A glutamate on one of the target's helices sits in the middle of this binding site, with more acidic side chains around it and a stretch of strands off to one side. The target is a Nudix hydrolase domain-containing protein, and the binder is a helical minibinder of 76 residues.

Target sequence: MQRVDVVYALIHDEETDKILMVHNVEQNVWSLPGGAVEKGETLEEALVREVKEETGLTTVTGGLVAINEKFFEKQGNHALLFTFQANVVTGELGAEDEGEISAIEWVDRKIANERFPYYDGGFELLLEVSIPYKFQPETK

Starting binder: SERKRRFRRTARYHYEKNKKEMSPKAKDLYFRLAKYFEGDPPINYLEVAKILNRLIRNVGDEEFKDALRNILEELQ

Here is the predicted structure of the unmutated complex.
């Protein structure tokens, strides 16, 4: 199996208590904004890129809130999936490719848990935890 | 390998043929994809499928689209 890294963005509007989700056309599923880390990217770079591509928003990356692990046996991939807090800096909602993303919605915690039921303790727990993330540049 | 060489030749041929008519977005997608043709690890579907699908939607030339679709199918 070949390892693939995936990033997801937990974008929470504290005033409305809503979580941003996207609908993927090909898979016909709702998820957090995110996707595979590309060659040459850090986790943070991939997260910022995926959020921008899928939602139109520019974000800064906060702490790590979950790690999931999955075997995609059909494709021969061993996935590690990293969920980070992400905070909106600027932008207006809109996907760069509507053939990929058909909808972008702010939803309450109940709907988020129904659509994306992959966290023990649900989104409620994810909103209460944070582990520091740091990219360490090469030292010479 | 033969699979990696076939992908590189086909994709590069069509890029060179079409690049003057490609948008900056389409060129960016092509160069992100091209990184996988130069690496040593096998190309895998989960890393490149999104790039391939977006590139297909962002090029105009039907022969280029068909070449990209064939690459996508062979990775599955």
């Amino acid at each position: 199996m070949q390892r693939v890294d995936v990033v997801y963005a937990l974008i929470h509007d504290e005033e409305t208590d809503k979580i941003l989700m996207v609908h993927n056309v090909e898979q016909n599923v709702w998820s957090l904004p995110g996707g595979a880390v590309e060659k040459g990217e850090t986790l943070e770079e991939a997260l910022v890129r995926e959020v921008k591509e899928e939602t139109g928003l520019t974000t800064v990356t906060g702490g790590l809130v979950a790690i999931n692990e999955k075997f995609f046996e059909k494709q021969g991939n061993h996935a590690l999936l990293f969920t980070f807090q992400a905070n909106v800096v600027t932008g207006e909602l809109g996907a760069e490719d509507e053939g990929e993303i058909s909808a972008i919605e702010w939803v309450d915690r109940k709907i988020a848990n129904e659509r994306f039921p992959y966290y023990d303790g649900g989104f409620e727990l994810l909103l209460e935890v944070s582990i520091p993330y740091k990219f360490q540049p090469e030292t010479k | 390998s033969e699979r990696k060489r076939r992908f590189r030749r086909t994709a590069r041929y069509h890029y060179e043929k079409n690049k003057k008519e490609m948008s900056p977005k389409a060129k960016d997608l092509y160069f992100r994809l091209a990184k996988y043709f130069e690496g040593d690890p096998p190309i895998n579907y989960l890393e490149v499928a999104k790039i391939l699908n977006r590139l297909i939607r962002n090029v105009g030339d039907e022969e280029f689209k068909d070449a990209l679709r064939n690459i996508l199918e062979e990775l599955q």

Every structure and outcome here is a computer prediction, and none is a laboratory measurement.

In the starting model, that glutamate, the target's E53, pairs with R32 on the binder's second helix and R54 on its third. Each mutant below carries one substitution in the binder and is compared with the template, meaning the best design so far.

We begin with K50F, in helix 3. The lysine forms salt bridges with the target's E50, E54 and E100, and also rests against E100. The K50F mutant shows far poorer predicted binding, and the template stays as it is. The model cannot place this binder on the target with any confidence. The likely reason is that phenylalanine puts a bulky, uncharged ring among carboxylates that previously had a positive partner.

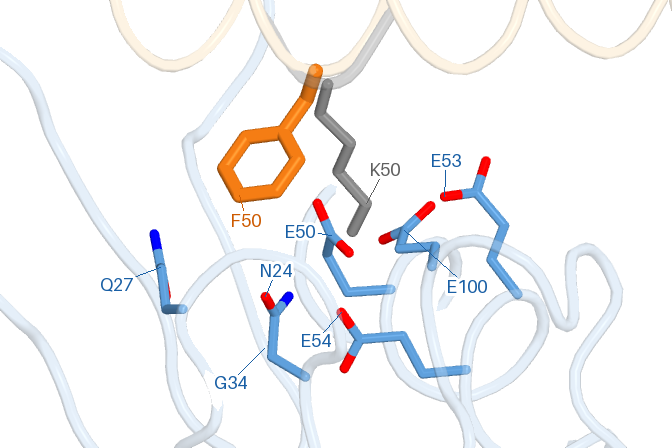
K50F laid onto the template's pose, with the old side chain in gray, the new one in orange and target residues, including E50, E54 and E100, in blue. Throughout, dashed lines are the polar contacts of just the one model drawn; the text goes by what most predictions agree on, which may be fewer bonds.

G39D changes a binder loop glycine that has no consistent contact with the target. This one weakens predicted affinity, so the glycine stays. No reliable bound arrangement emerges, and there is no direct contact whose loss would explain it. The loop may need glycine's backbone freedom, or an added negative charge may be unwelcome near an acidic surface.

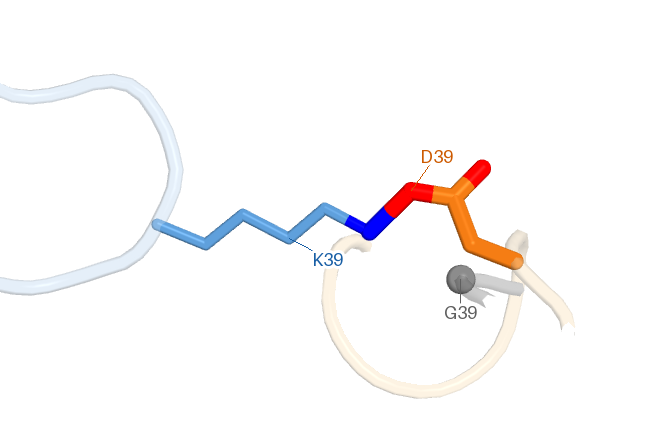
G39D, shown with the target's K39.

R57K swaps one positive side chain for another in helix 3, where the arginine lies against the target's D97 and G99 and forms a salt bridge with D97. In the prediction, R57K appears to compromise binding severely, and it is dropped. The mutant's position on the target becomes uncertain. Charge alone seems insufficient here: arginine's longer reach and flat guanidinium group may fit this target loop in a way that lysine's amine cannot.

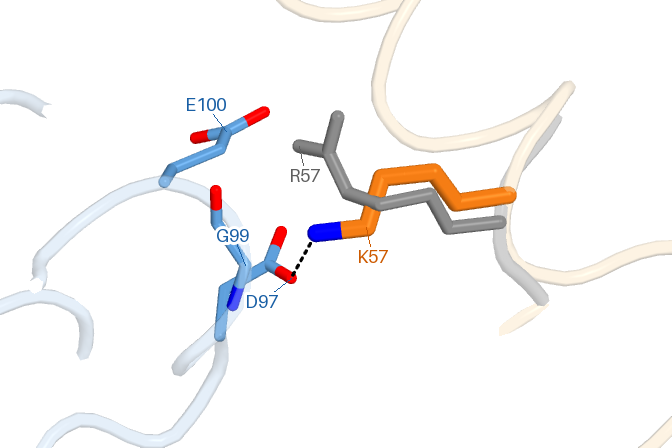
R57K, with the target's D97, G99 and E100.

L46M sits near the start of helix 3, where the leucine nestles against V4, F72 and N77 on the target's strands. L46M greatly strengthens modelled binding, and this mutant becomes the template. Methionine touches the same residues, while elsewhere the binder's E38 gains a backbone hydrogen bond to the target's K39. Since the partners are unchanged, the gain plausibly comes from fit, with a flexible, unbranched side chain settling into the patch more comfortably than branched leucine.

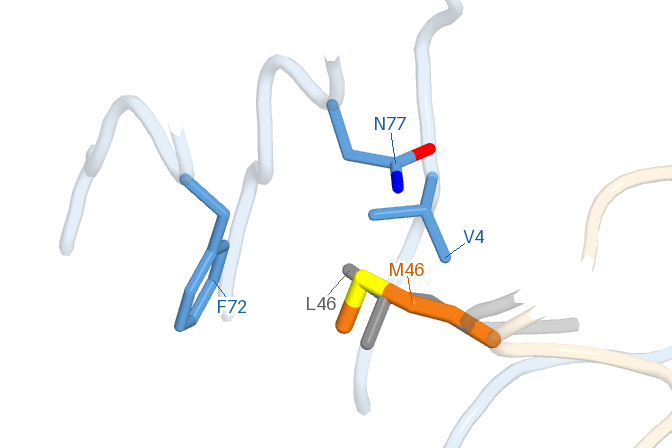
L46M, with the target's V4, F72 and N77.

P41E replaces a proline in the loop before helix 3 that makes no lasting contact with the target. The mutant shows better computed binding, and P41E is carried forward. The new glutamate forms a salt bridge with the target's K39, and the binder's R54 now leans on the target's D97. The new charge pair is the simplest explanation. Even a mostly acidic site can offer a lysine to a well-placed carboxylate.

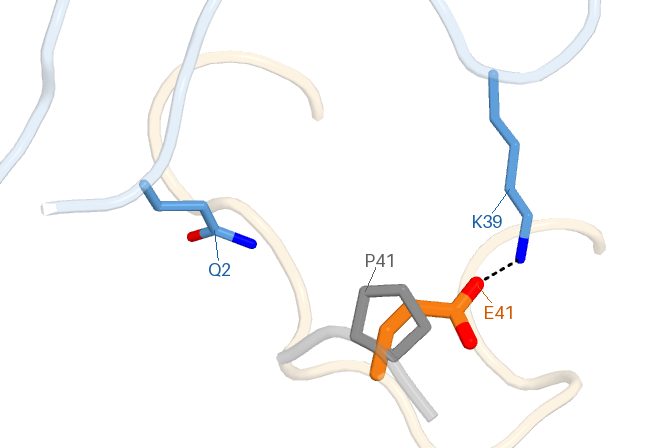
P41E, with the target's Q2 and K39.

In the same loop, I43L alters a residue that only grazes the target's Q2. Predicted affinity falls, and the template keeps isoleucine. Leucine grazes Q2 just as lightly, but the binder's N44 loses its hydrogen bond to the backbone of the target's R3, and the binder's R54 no longer leans on the target's D97. Moving the side chain's branch point may shift the loop enough to disturb other contacts.

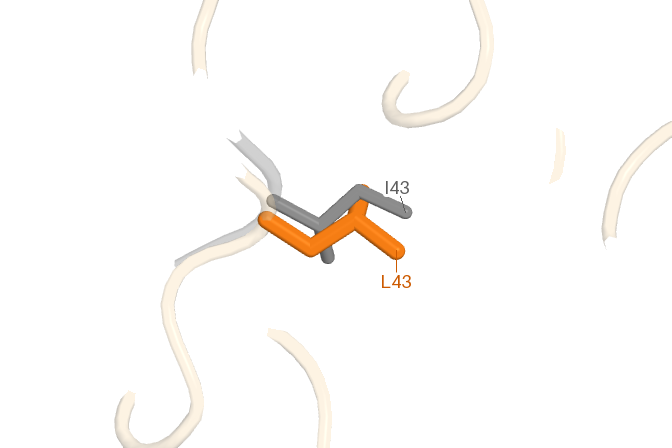
I43L, with no target residue close enough to draw.

G60K puts a lysine in the loop after helix 3, in place of a glycine with no regular target partner. By the model's account, G60K appears to be neutral, and it is not adopted. The lysine finds no partner either, so its charge is probably too remote to help. The binder's E38 loses its backbone hydrogen bond and its R54 loses the packing against the target's D97, at no evident cost.

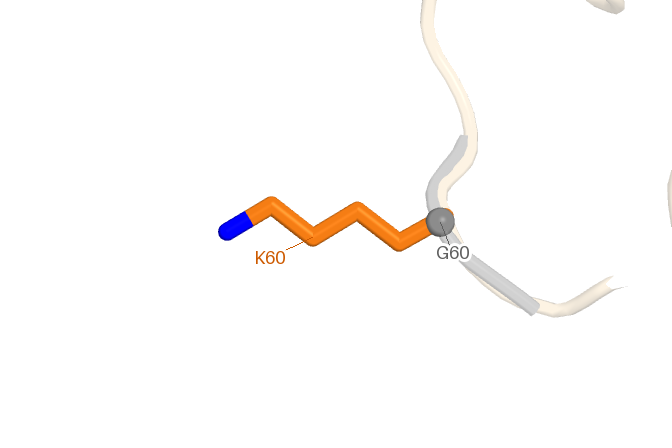
G60K, with no target residue within drawing range.

R32H is in helix 2, where the arginine forms salt bridges with the target's E38 and E53 while sitting near the target's similarly charged R49. R32H sharply weakens predicted binding, so arginine stays. Histidine manages only a hydrogen bond to the target's E38, and the target's K39 loses its bonds to the binder's K35, E38 and E41. A shorter, mostly neutral side chain probably cannot span the glutamates, and the neighbouring loop seems to loosen as a result.

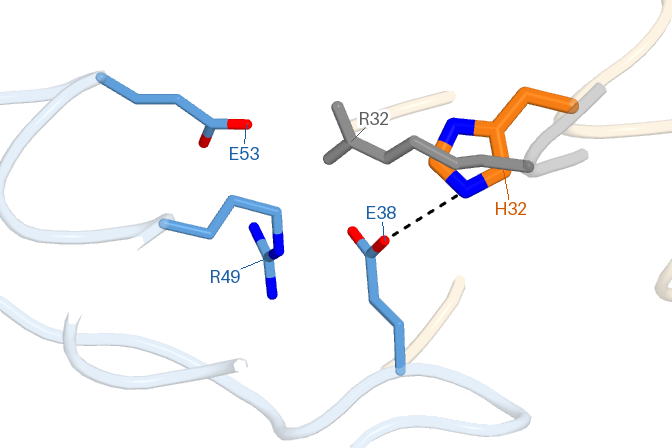
R32H, with the target's E38, R49 and E53.

E38D shortens the binder's own E38, a loop residue whose backbone hydrogen-bonds to the target's K39. The mutant shows essentially unchanged binding in the model, and the template keeps glutamate. Aspartate only brushes K39, which suggests that this hydrogen bond contributes little.

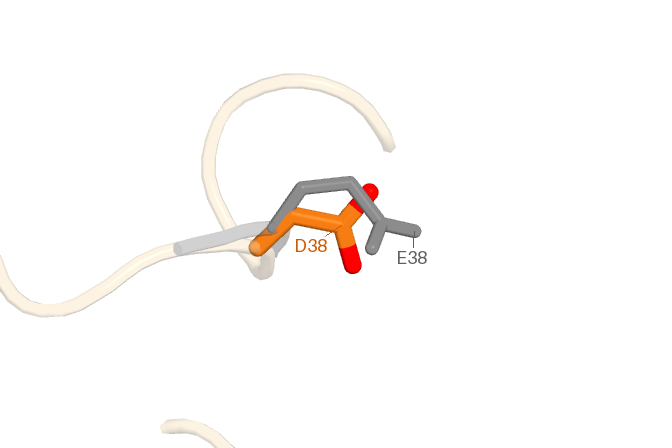
The binder's E38D, with no target residue near enough to show.

N44I changes a loop asparagine that, in the current template, rests on the target's Q2 and hydrogen-bonds to its N77 and the backbone of its R3. The substitution lowers expected affinity and is set aside. Isoleucine still touches Q2, but its side chain cannot make those hydrogen bonds. The binder's P42 trades its backbone hydrogen bond to Q2 for simple packing, and the binder's E38 loses its bond to the target's K39. This part of the target seems to want a polar partner.

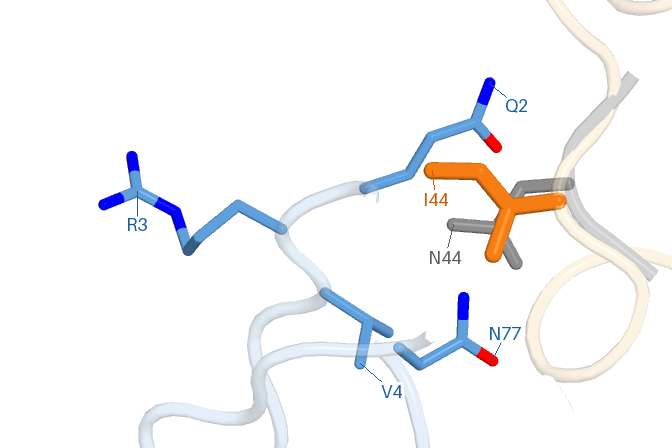
N44I, with the target's Q2, R3, V4 and N77.

E38W returns to the binder glutamate whose backbone bonds to the target's K39. In the calculation, E38W appears to compromise binding badly, and the template is unchanged. The model finds no dependable way to seat the mutant. The hydrogen bond is an unlikely explanation, because E38D gives it up harmlessly. More plausibly, the loop accepts a modest acidic side chain but not a large aromatic one.

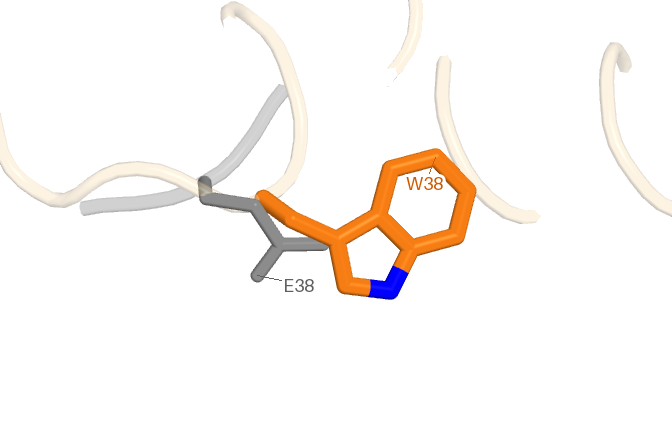
The binder's E38W laid onto the template's pose, with no target residue close enough to draw.

R54Y replaces a helix 3 arginine that lies against the target's E53 and D97 and forms salt bridges with its E53 and E100. R54Y greatly weakens computed binding and is not kept. The prediction no longer settles on a convincing complex. As with K50F, an aromatic ring is probably a poor replacement for a positive charge amid so many carboxylates.

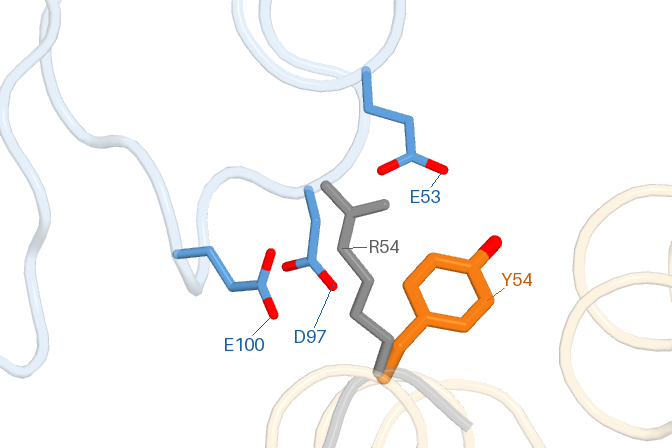
R54Y laid onto the template's pose, with the target's E53, D97 and E100.

R57E reverses the charge of the arginine that pairs with the target's D97 and lies along its G99. The mutant shows much poorer predicted binding, so R57 stays. No trustworthy placement results. Repulsion from the target's D97 and E100 is likely, though the similar result with lysine suggests that losing arginine's shape is damaging in itself.

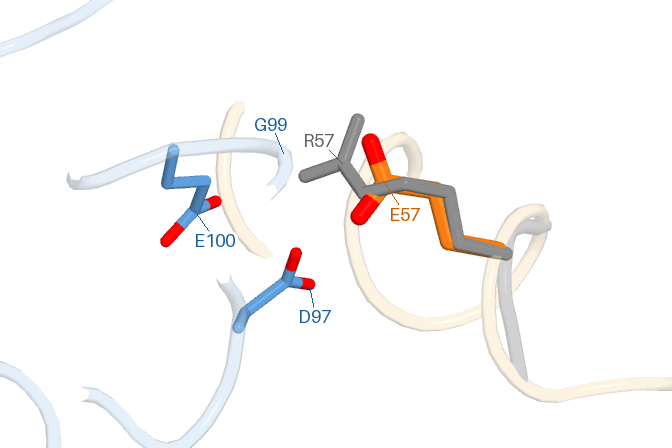
R57E laid onto the template's pose, with the target's D97, G99 and E100.

E47P falls in the first turn of helix 3, where the glutamate only skims the target's R3, V4 and the stretch from A36 to K39. Modelled affinity improves, and E47P joins the template. Proline sits against the target's A36, the binder's Y45 meets the target's Q75, and the backbone of the binder's M46 hydrogen-bonds to the target's N77. In exchange, the binder's E38 loses its backbone bond, its K50 and R54 lose some packing, and its D28 comes near the like charge of the target's E53. Proline is often comfortable at the start of a helix, and here it may steady the backbone while removing a negative charge from an acidic neighbourhood.

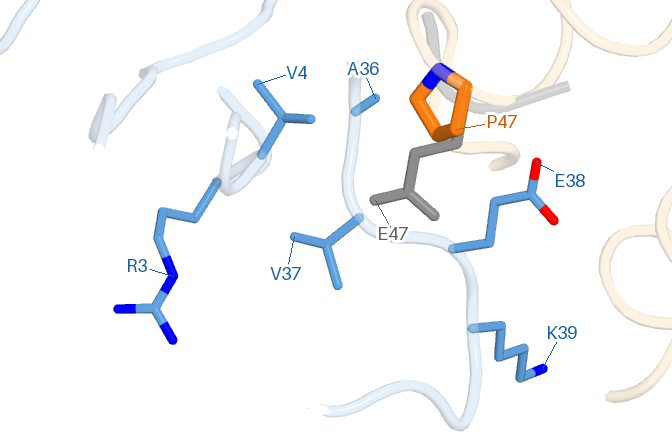
E47P, with the target's R3, V4, A36, V37, E38 and K39.

K25R changes a helix 2 lysine that now forms a salt bridge with the target's E96. According to the model, K25R appears to boost binding, and it is carried forward. Arginine lies against the target's E53 and E96 and forms salt bridges with its E53 and D97. Nearby contacts rearrange: the binder's N58 gains a hydrogen bond to D97, its R57 lets go of that aspartate, and its K50 loses the salt bridge to the target's E100. The broader guanidinium group probably helps by linking the target's helix and acidic loop.

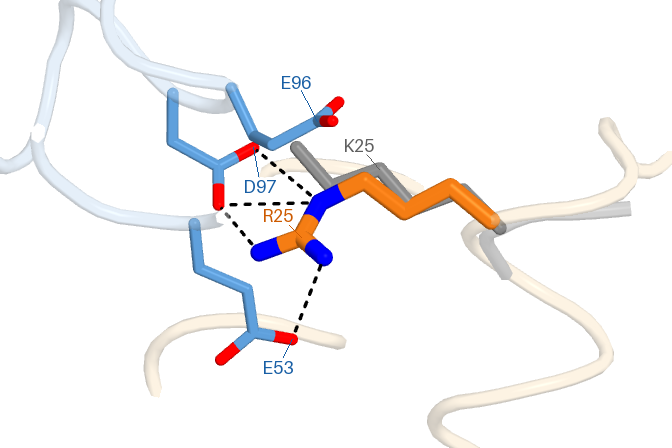
K25R, with the target's E53, E96 and D97.

K35Q, also in helix 2, alters a residue that hydrogen-bonds through its backbone to the target's K39. K35Q leaves predicted binding about the same, and the template retains lysine. Glutamine makes the same bond, which presumably depends little on the side chain.

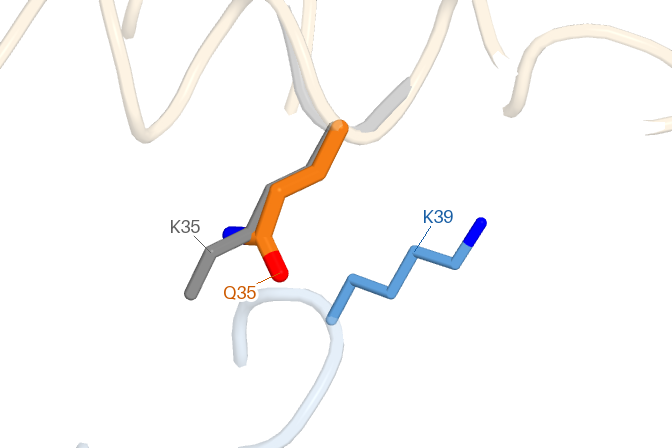
K35Q, with the target's K39.

L68A trims a leucine in helix 4 that has no persistent contact with the target. The mutant shows roughly unchanged computed binding and is not adopted. Alanine has no such contact either, so this position seems to lie outside the interface.

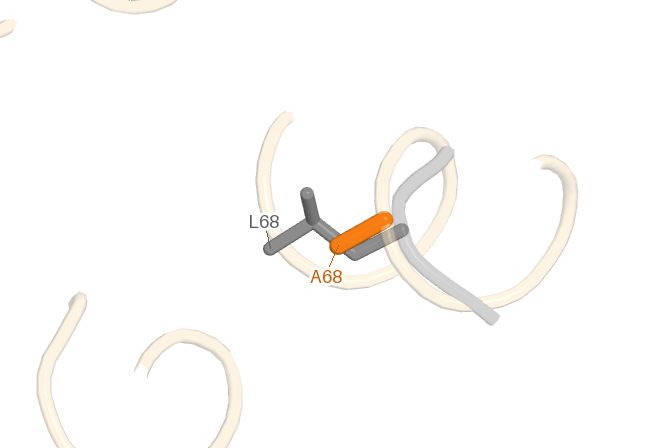
L68A, with no target residue near enough to appear.

The best design of the series combines L46M, P41E, E47P and K25R. It is predicted to bind far better than the start, and its interface is modelled with confidence.

Final binder: SERKRRFRRTARYHYEKNKKEMSPRAKDLYFRLAKYFEGDEPINYMPVAKILNRLIRNVGDEEFKDALRNILEELQ

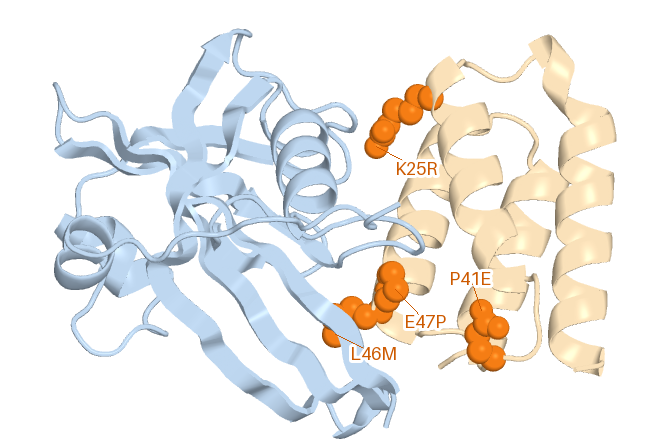
The whole final complex, with the target in pale blue, the binder in pale orange and the side chains that differ from the start as orange spheres.

What the predictions favor above all is well-placed positive charge facing the target's acidic residues. On helix 2, the binder's R25 pairs with the target's E53 and D97, and its R32 with the target's E38 and E53. On helix 3, its K50 and R54 engage the cluster around the target's E50 and E54, while its R57 ends up against the target's G99 and E100, paired with E26. The kind of cation matters too, since arginine outranks lysine at binder positions 25 and 57.

Toward the target's strands, the predictions favor close fit and specific polar contacts. In the binder, that means a flexible hydrophobic methionine at 46, proline at 47 and a hydrogen-bonding asparagine at 44, plus a glutamate at 41 to meet the target's K39.

The binder substitutions to avoid are aromatic rings at 32, 50 or 54, an acid at 57, and a hydrophobic replacement for N44. The binder's loop also deserves care where its side chains hardly meet the target: the models prefer G39 and I43 as they are and disfavor tryptophan at 38. Binder positions 35, 60 and 68 tolerate the substitutions tried, with no predicted gain.